Minibinder design against a VapC45 PIN-like domain protein

The target was a VapC45 PIN-like domain-containing protein from Hyphomicrobiales. The site lay across two helical stretches and their neighboring loops, where nonpolar and aromatic side chains sit beside charged ones. All structures and binding effects were predicted computationally, and none was measured.

Target sequence: MILIGDEHLSPKIIRAVCEVALRKGWRLDKVTGSDLCSREDEDWIEAFAGAGGNAILSADRAMLRRPTLMKKISDLKLIGIYLPSEWAEARRQYQAAHILYWWPKIEQTIETSAPGSAWIVPKGFNSGELRLYIDKQMPAPTKAAVK

Starting binder, 89 residues: DEDLFNEDDDDDADFAELLRRLRRGELRDRLRSRANRRRAHRRFVRRARRRGPYRAVLGLVLLFALIFADDDDDEISPDEFERALDRAA

The starting binder met the site mainly through helices 3, 4 and 5 and an acidic loop between the last two. Each round mutated the parent, meaning the best design up to then, and was compared with it.

The first round changed valine 45 to alanine in helix 3 and isoleucine 67 to valine in helix 4. The pair ranked worse. Ala45 still reached the target's Tyr101, but Val67 lost isoleucine's packing against target Ala16, Glu19 and Val20. Trimming that nonpolar contact may have been the cost, although the mutations were not separated.

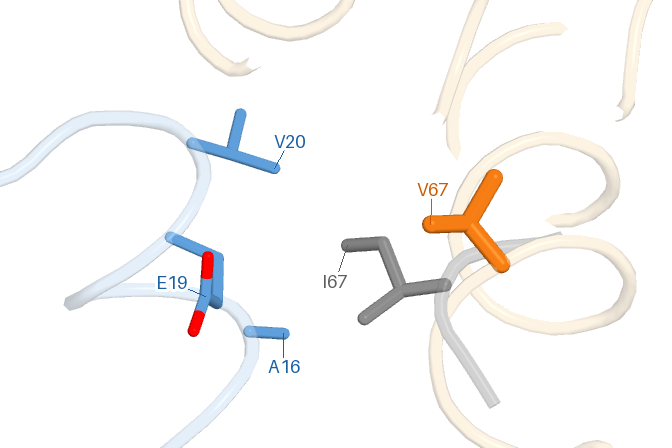
Isoleucine 67 to valine beside target Ala16, Glu19 and Val20, with the old side chain gray, the new one orange and target residues blue. The close-ups each come from a single predicted structure, whose polar contacts are dashed; the discussion ignores those that don't recur across predictions.

Round 2, leucine 60 to alanine in helix 4, was computed to be unfavorable. Leucine had lain against Ala97, Leu100 and Tyr101 of the target, whereas alanine reached only Ala97. A lone methyl group probably left this hydrophobic patch underfilled.

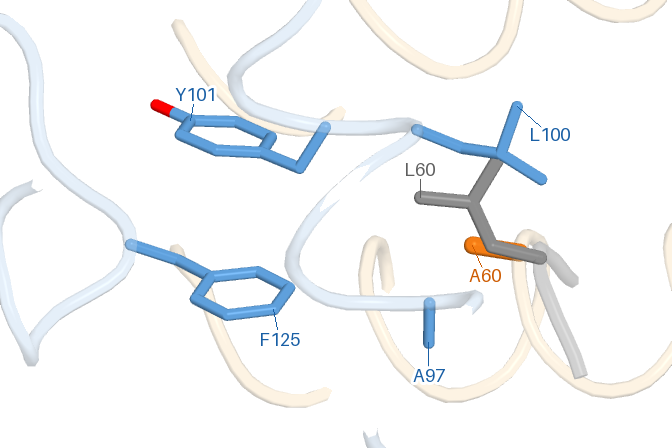
Leucine 60 to alanine, with target Ala97, Leu100, Tyr101 and Phe125.

In round 3, leucine 60 to tryptophan ranked far worse. The binder could not be placed on the target with confidence, so the new contacts were unknown. The indole may have been too bulky for the space leucine occupied.

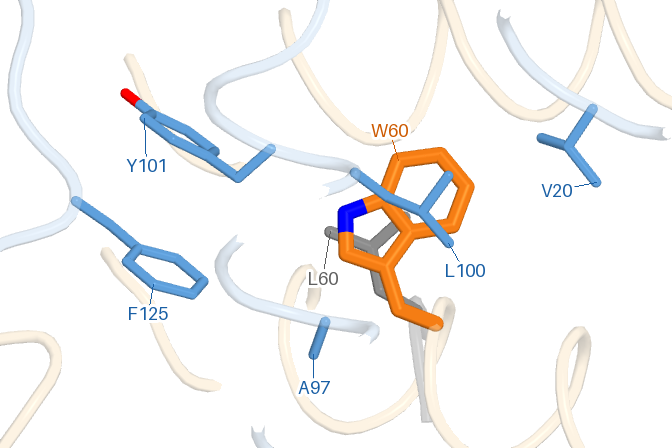
Leucine 60 to tryptophan, with target Val20, Ala97, Leu100, Tyr101 and Phe125.

Round 4 combined histidine 41 to tyrosine in helix 3 with valine 61 to alanine in helix 4. The result was superior by the score and became the parent. Tyr41 kept histidine's packing on target Val20, Ala21 and Leu100 and its hydrogen bond to the Leu100 backbone, though not its contact with Pro104. Ala61 gave up valine's packing on target Gln93 and Tyr94, only grazing Gln93 and Ala97. Elsewhere, binder Ile76 gained contact with target Gln93, and binder Leu85 with target Phe125. A larger ring may have suited the nonpolar surface, or a smaller residue 61 may have let the helices settle, but neither mutation could be credited alone.

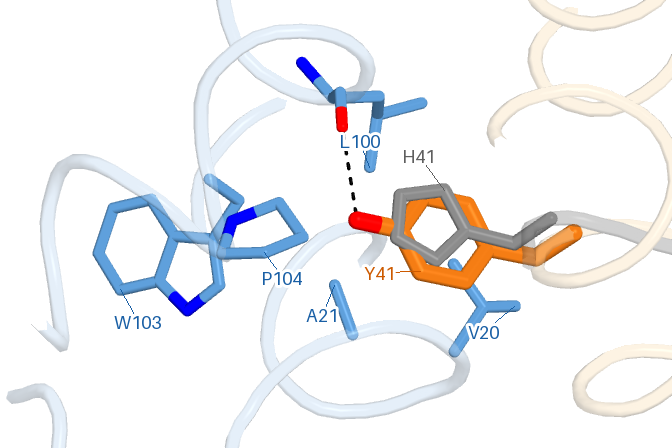
Histidine 41 to tyrosine, with target Val20, Ala21, Leu100, Trp103 and Pro104.

Leucine 60 to isoleucine and alanine 89 to aspartate, tried in round 5, were together inferior by the score. Ile60 touched the same three target residues as leucine, and the binder's last residue had no lasting target contact in either form. The contacts did not explain the decline, though isoleucine's branch near the backbone might have fitted the helix less well.

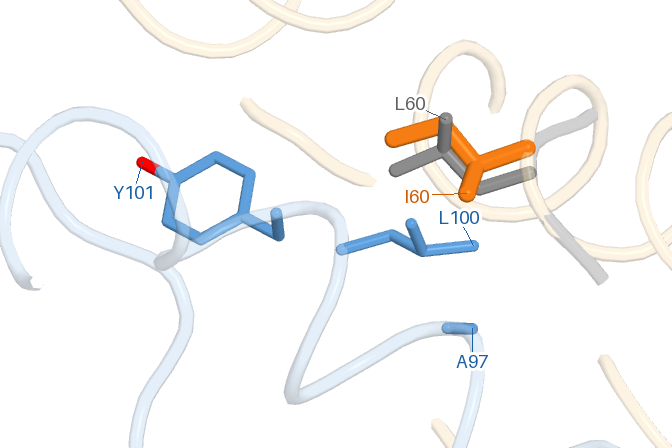
Leucine 60 to isoleucine, with target Ala97, Leu100 and Tyr101.

Round 6 made aspartate 74 to glutamate in the acidic loop and alanine 84 to tyrosine in helix 5. This was computed to be favorable, and both were carried forward. Asp74 had formed a salt bridge with target Arg91 and a backbone hydrogen bond to target Gln93, while Glu74 only brushed them in this model. Ala84 had scarcely reached the target's Trp87, but tyrosine lay against Trp87, Ala90 and Tyr94. The added aromatic packing was a plausible reason, although it was not isolated.

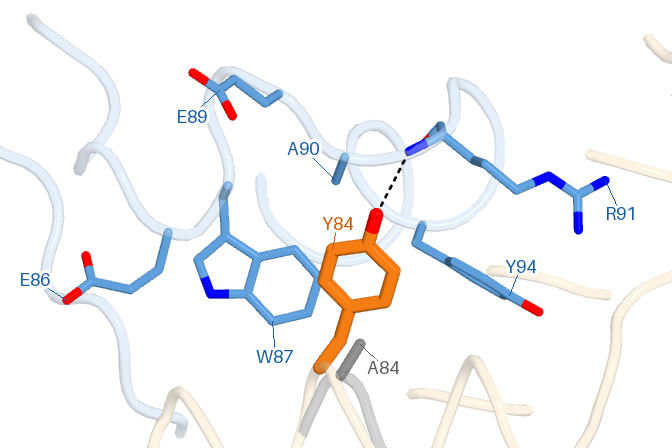
Alanine 84 to tyrosine, with target Glu86, Trp87, Glu89, Ala90, Arg91 and Tyr94.

In round 7, leucine 60 to lysine with phenylalanine 68 to alanine, both in helix 4, ranked far worse. Lys60 still met target Leu100 and Tyr101 but lost Ala97, and it brought a charge to a hydrophobic patch. Ala68 lost the ring's contacts with target Arg15, Ala16 and Glu19. Either change could have been costly.

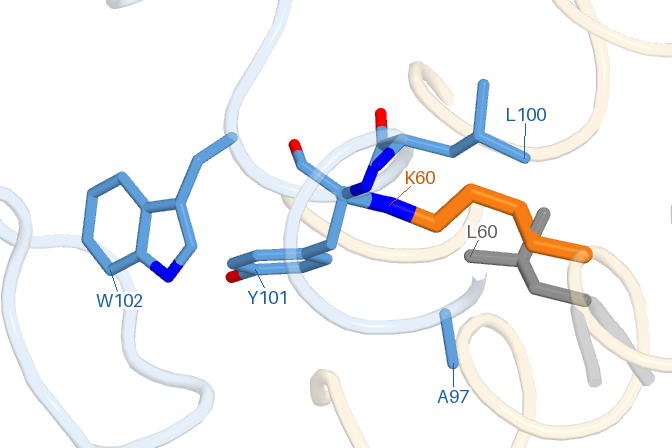
Leucine 60 to lysine, with target Ala97, Leu100, Tyr101 and Trp102.

Round 8 changed phenylalanine 64 to tyrosine and phenylalanine 68 to methionine in the same helix. The design ranked about level with the parent, which was kept. Tyr64 occupied the same pocket, formed by target Lys12, Ile13, Ala16, Arg92, Gln93 and Ala96. Met68 retained target Arg15 and Ala16 and traded Glu19 for Lys12. Similar bulk apparently sufficed at both positions.

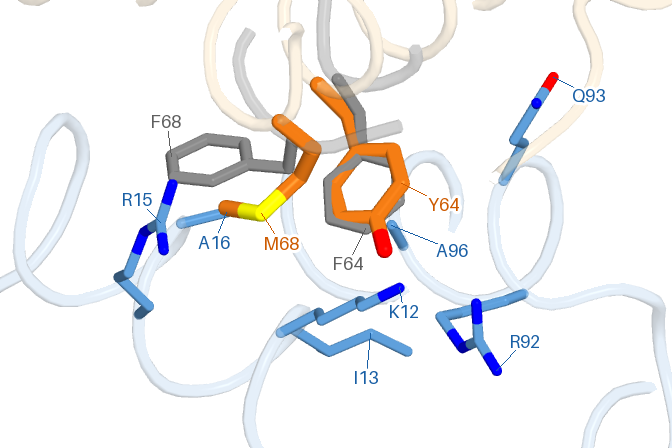
Phenylalanine 64 to tyrosine and phenylalanine 68 to methionine, with target Lys12, Ile13, Arg15, Ala16, Arg92, Gln93 and Ala96.

Valine 57 to threonine in helix 4, the only mutation of round 9, was computed to be unfavorable. Valine had touched the target's Ala97 and Phe125, and threonine kept only Phe125. The two side chains are similar in shape, so putting a hydroxyl in nonpolar surroundings was the likely cost.

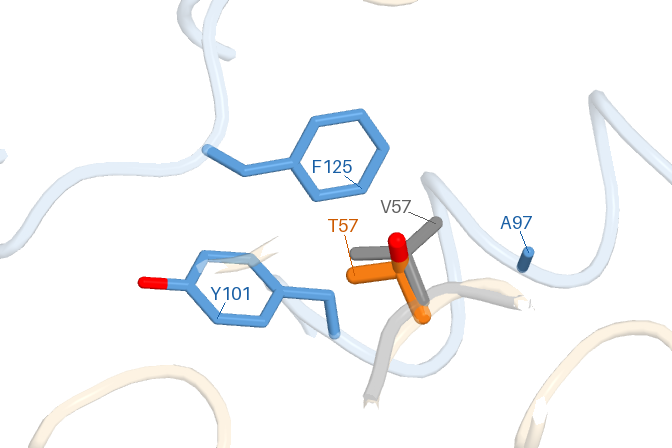
Valine 57 to threonine, with target Ala97, Tyr101 and Phe125.

Round 10 paired leucine 60 to phenylalanine with aspartate 70 to serine in the acidic loop, and it ranked worse. Phe60 kept all three of leucine's partners. Ser70 lost the salt bridge to target Lys12, although binder Asp71 and Asp72 took up pairing with that lysine. Either the ring's shape or the missing charge might have been responsible.

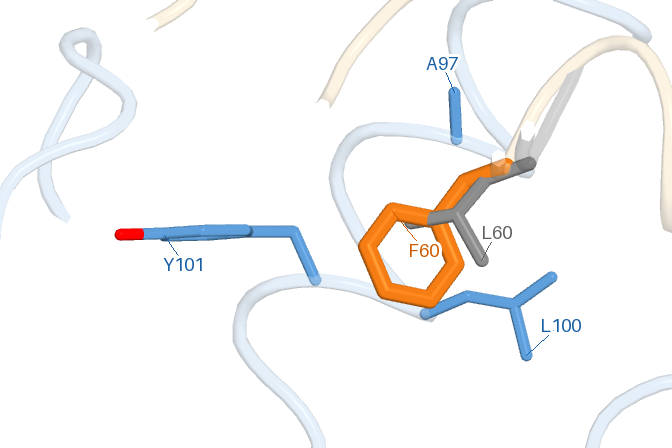
Leucine 60 to phenylalanine, with target Ala97, Leu100 and Tyr101.

For round 11, the mutations were alanine 61 to isoleucine and glutamate 74 to tryptophan. They proved inferior by the score. Ile61 packed against target Gln93, Tyr94 and Ala97, more fully than alanine had, while Trp74 merely grazed target Gln93 and removed an acid from near Arg91. The binder's Phe68 and Asp70 also lost contacts, suggesting that the added bulk disturbed the neighboring interface.

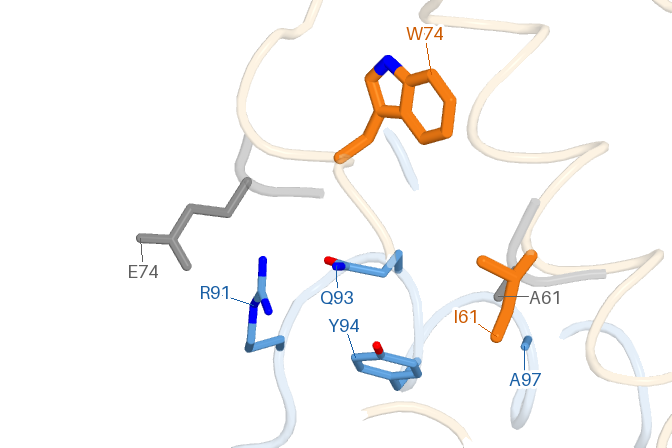
Alanine 61 to isoleucine and glutamate 74 to tryptophan, with target Arg91, Gln93, Tyr94 and Ala97.

Round 12 tried valine 57 to isoleucine and tyrosine 84 to isoleucine, a combination computed to be unfavorable. Ile57 stayed on target Phe125 but exchanged Ala97 for Tyr101. Ile84 kept target Tyr94 and lost Trp87 and Ala90. Crowding at 57 and a poorer fit at 84 were both possible causes.

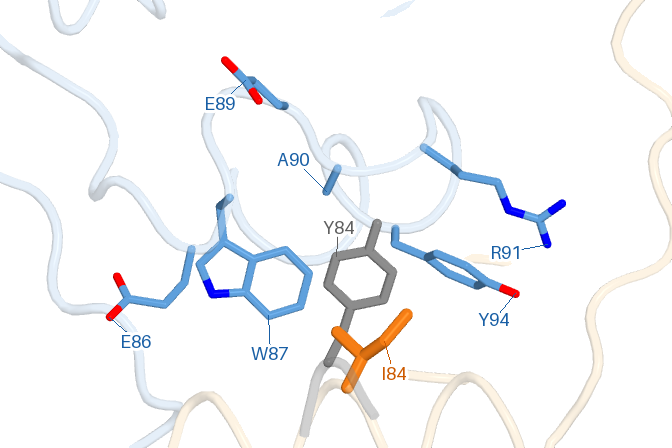
Tyrosine 84 to isoleucine, with target Glu86, Trp87, Glu89, Ala90, Arg91 and Tyr94.

In round 13, valine 45 to methionine ranked better and gave a new parent. Valine had made only a glancing contact with target Leu100, whereas methionine packed against the target's Tyr101 and Pro104. This mutation stood alone, and its longer, flexible, nonpolar side chain probably bridged a gap that valine could not.

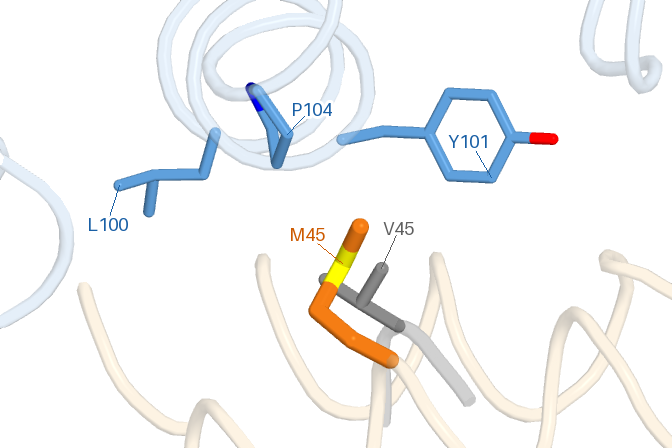
Valine 45 to methionine, with target Leu100, Tyr101 and Pro104.

Round 14, arginine 30 to alanine in helix 2 plus tyrosine 84 to alanine, was computed to be roughly neutral, and the parent stayed. Residue 30 had no stable target contact before or after. In this parent, Tyr84 packed on target Trp87 and hydrogen-bonded to the backbone of target Glu86, and alanine did neither. The tyrosine thus seemed dispensable here, which cautioned against crediting it for round 6.

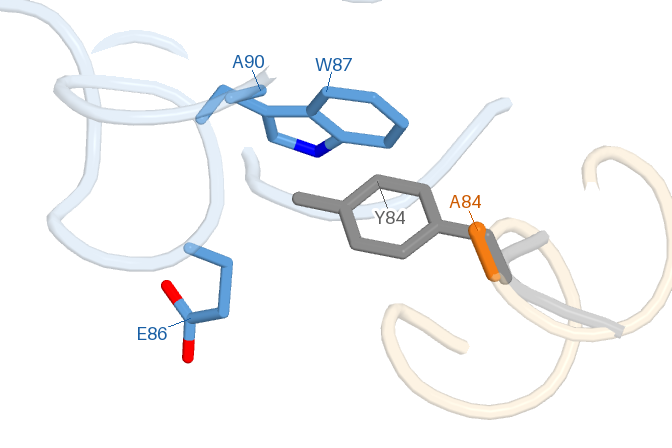
Tyrosine 84 to alanine, with target Glu86, Trp87 and Ala90.

With arginine 30 to proline in round 15, the rank was essentially unchanged and the mutation was not kept. Neither side chain engaged the target. Proline often disrupts helices, but any distortion here apparently mattered little to the predicted interface.

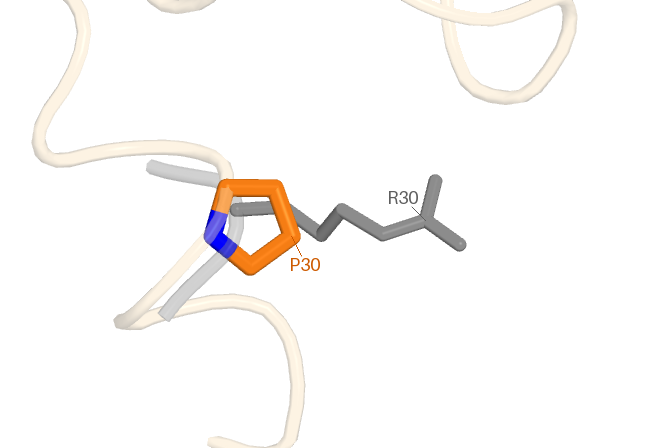
Arginine 30 to proline, with no target residue near enough to be drawn.

Round 16 changed aspartate 73 to tyrosine in the acidic loop and tyrosine 84 to methionine. The design was comparable by the score and did not replace the parent. Tyr73 lost the salt bridge to target Arg92, while binder Asp72 gained contact with that arginine and a salt bridge to target Lys12. Met84 gave up the hydrogen bond but packed on target Trp87 and Tyr94. The loop's neighboring acids may have compensated for the lost charge.

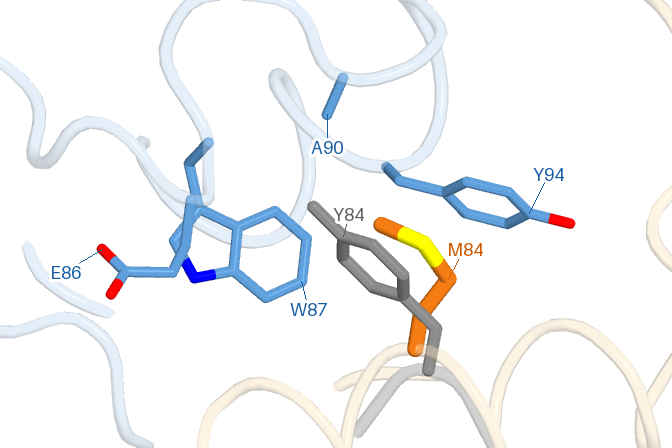
Tyrosine 84 to methionine, with target Glu86, Trp87, Ala90 and Tyr94.

The best design overall came from round 13 and carried Tyr41, Met45, Ala61, Glu74 and Tyr84. It ranked far better than the start, and its interface was predicted with confidence. In that model, binder Glu74 formed a salt bridge with target Arg91 and a backbone hydrogen bond to target Gln93.

Final binder: DEDLFNEDDDDDADFAELLRRLRRGELRDRLRSRANRRRAYRRFMRRARRRGPYRAVLGLALLFALIFADDDDEEISPDEFERYLDRAA

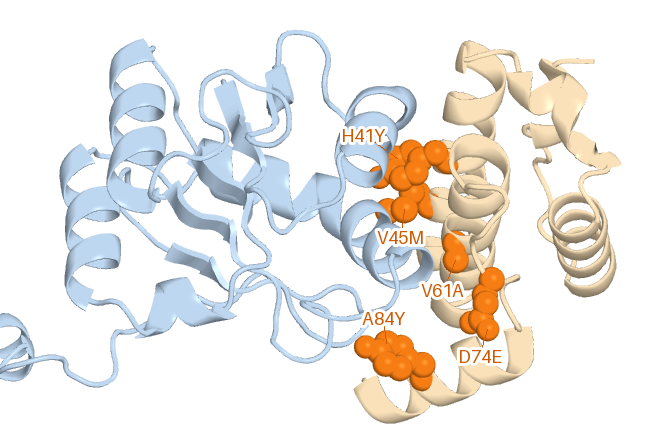
The whole final complex, with the target pale blue, the binder pale orange and side chains that differ from the start as orange spheres.

The predictions favored closely fitted nonpolar side chains over the target's Ala97, Leu100, Tyr101, Pro104 and Phe125. On the binder, that meant leucine at 60, valine at 57 and the longer methionine at 45, along with tyrosine at 41 and alanine at 61, which were introduced together. Every design that replaced Leu60 ranked worse, most sharply those with tryptophan or lysine, although several carried a second mutation.

Around the target's Ala16, the predictions favored keeping an aromatic ring at binder position 64 and sizable nonpolar residues at 67 and 68. They also supported an acidic loop, notably binder Asp70 and Glu74, facing target Lys12, Arg91 and Arg92. Binder positions 30 and 84 appeared more forgiving. The changes to avoid, by these predictions, were a polar group at 57, a charge or a change of size at 60, and added bulk at 61 and 74 together.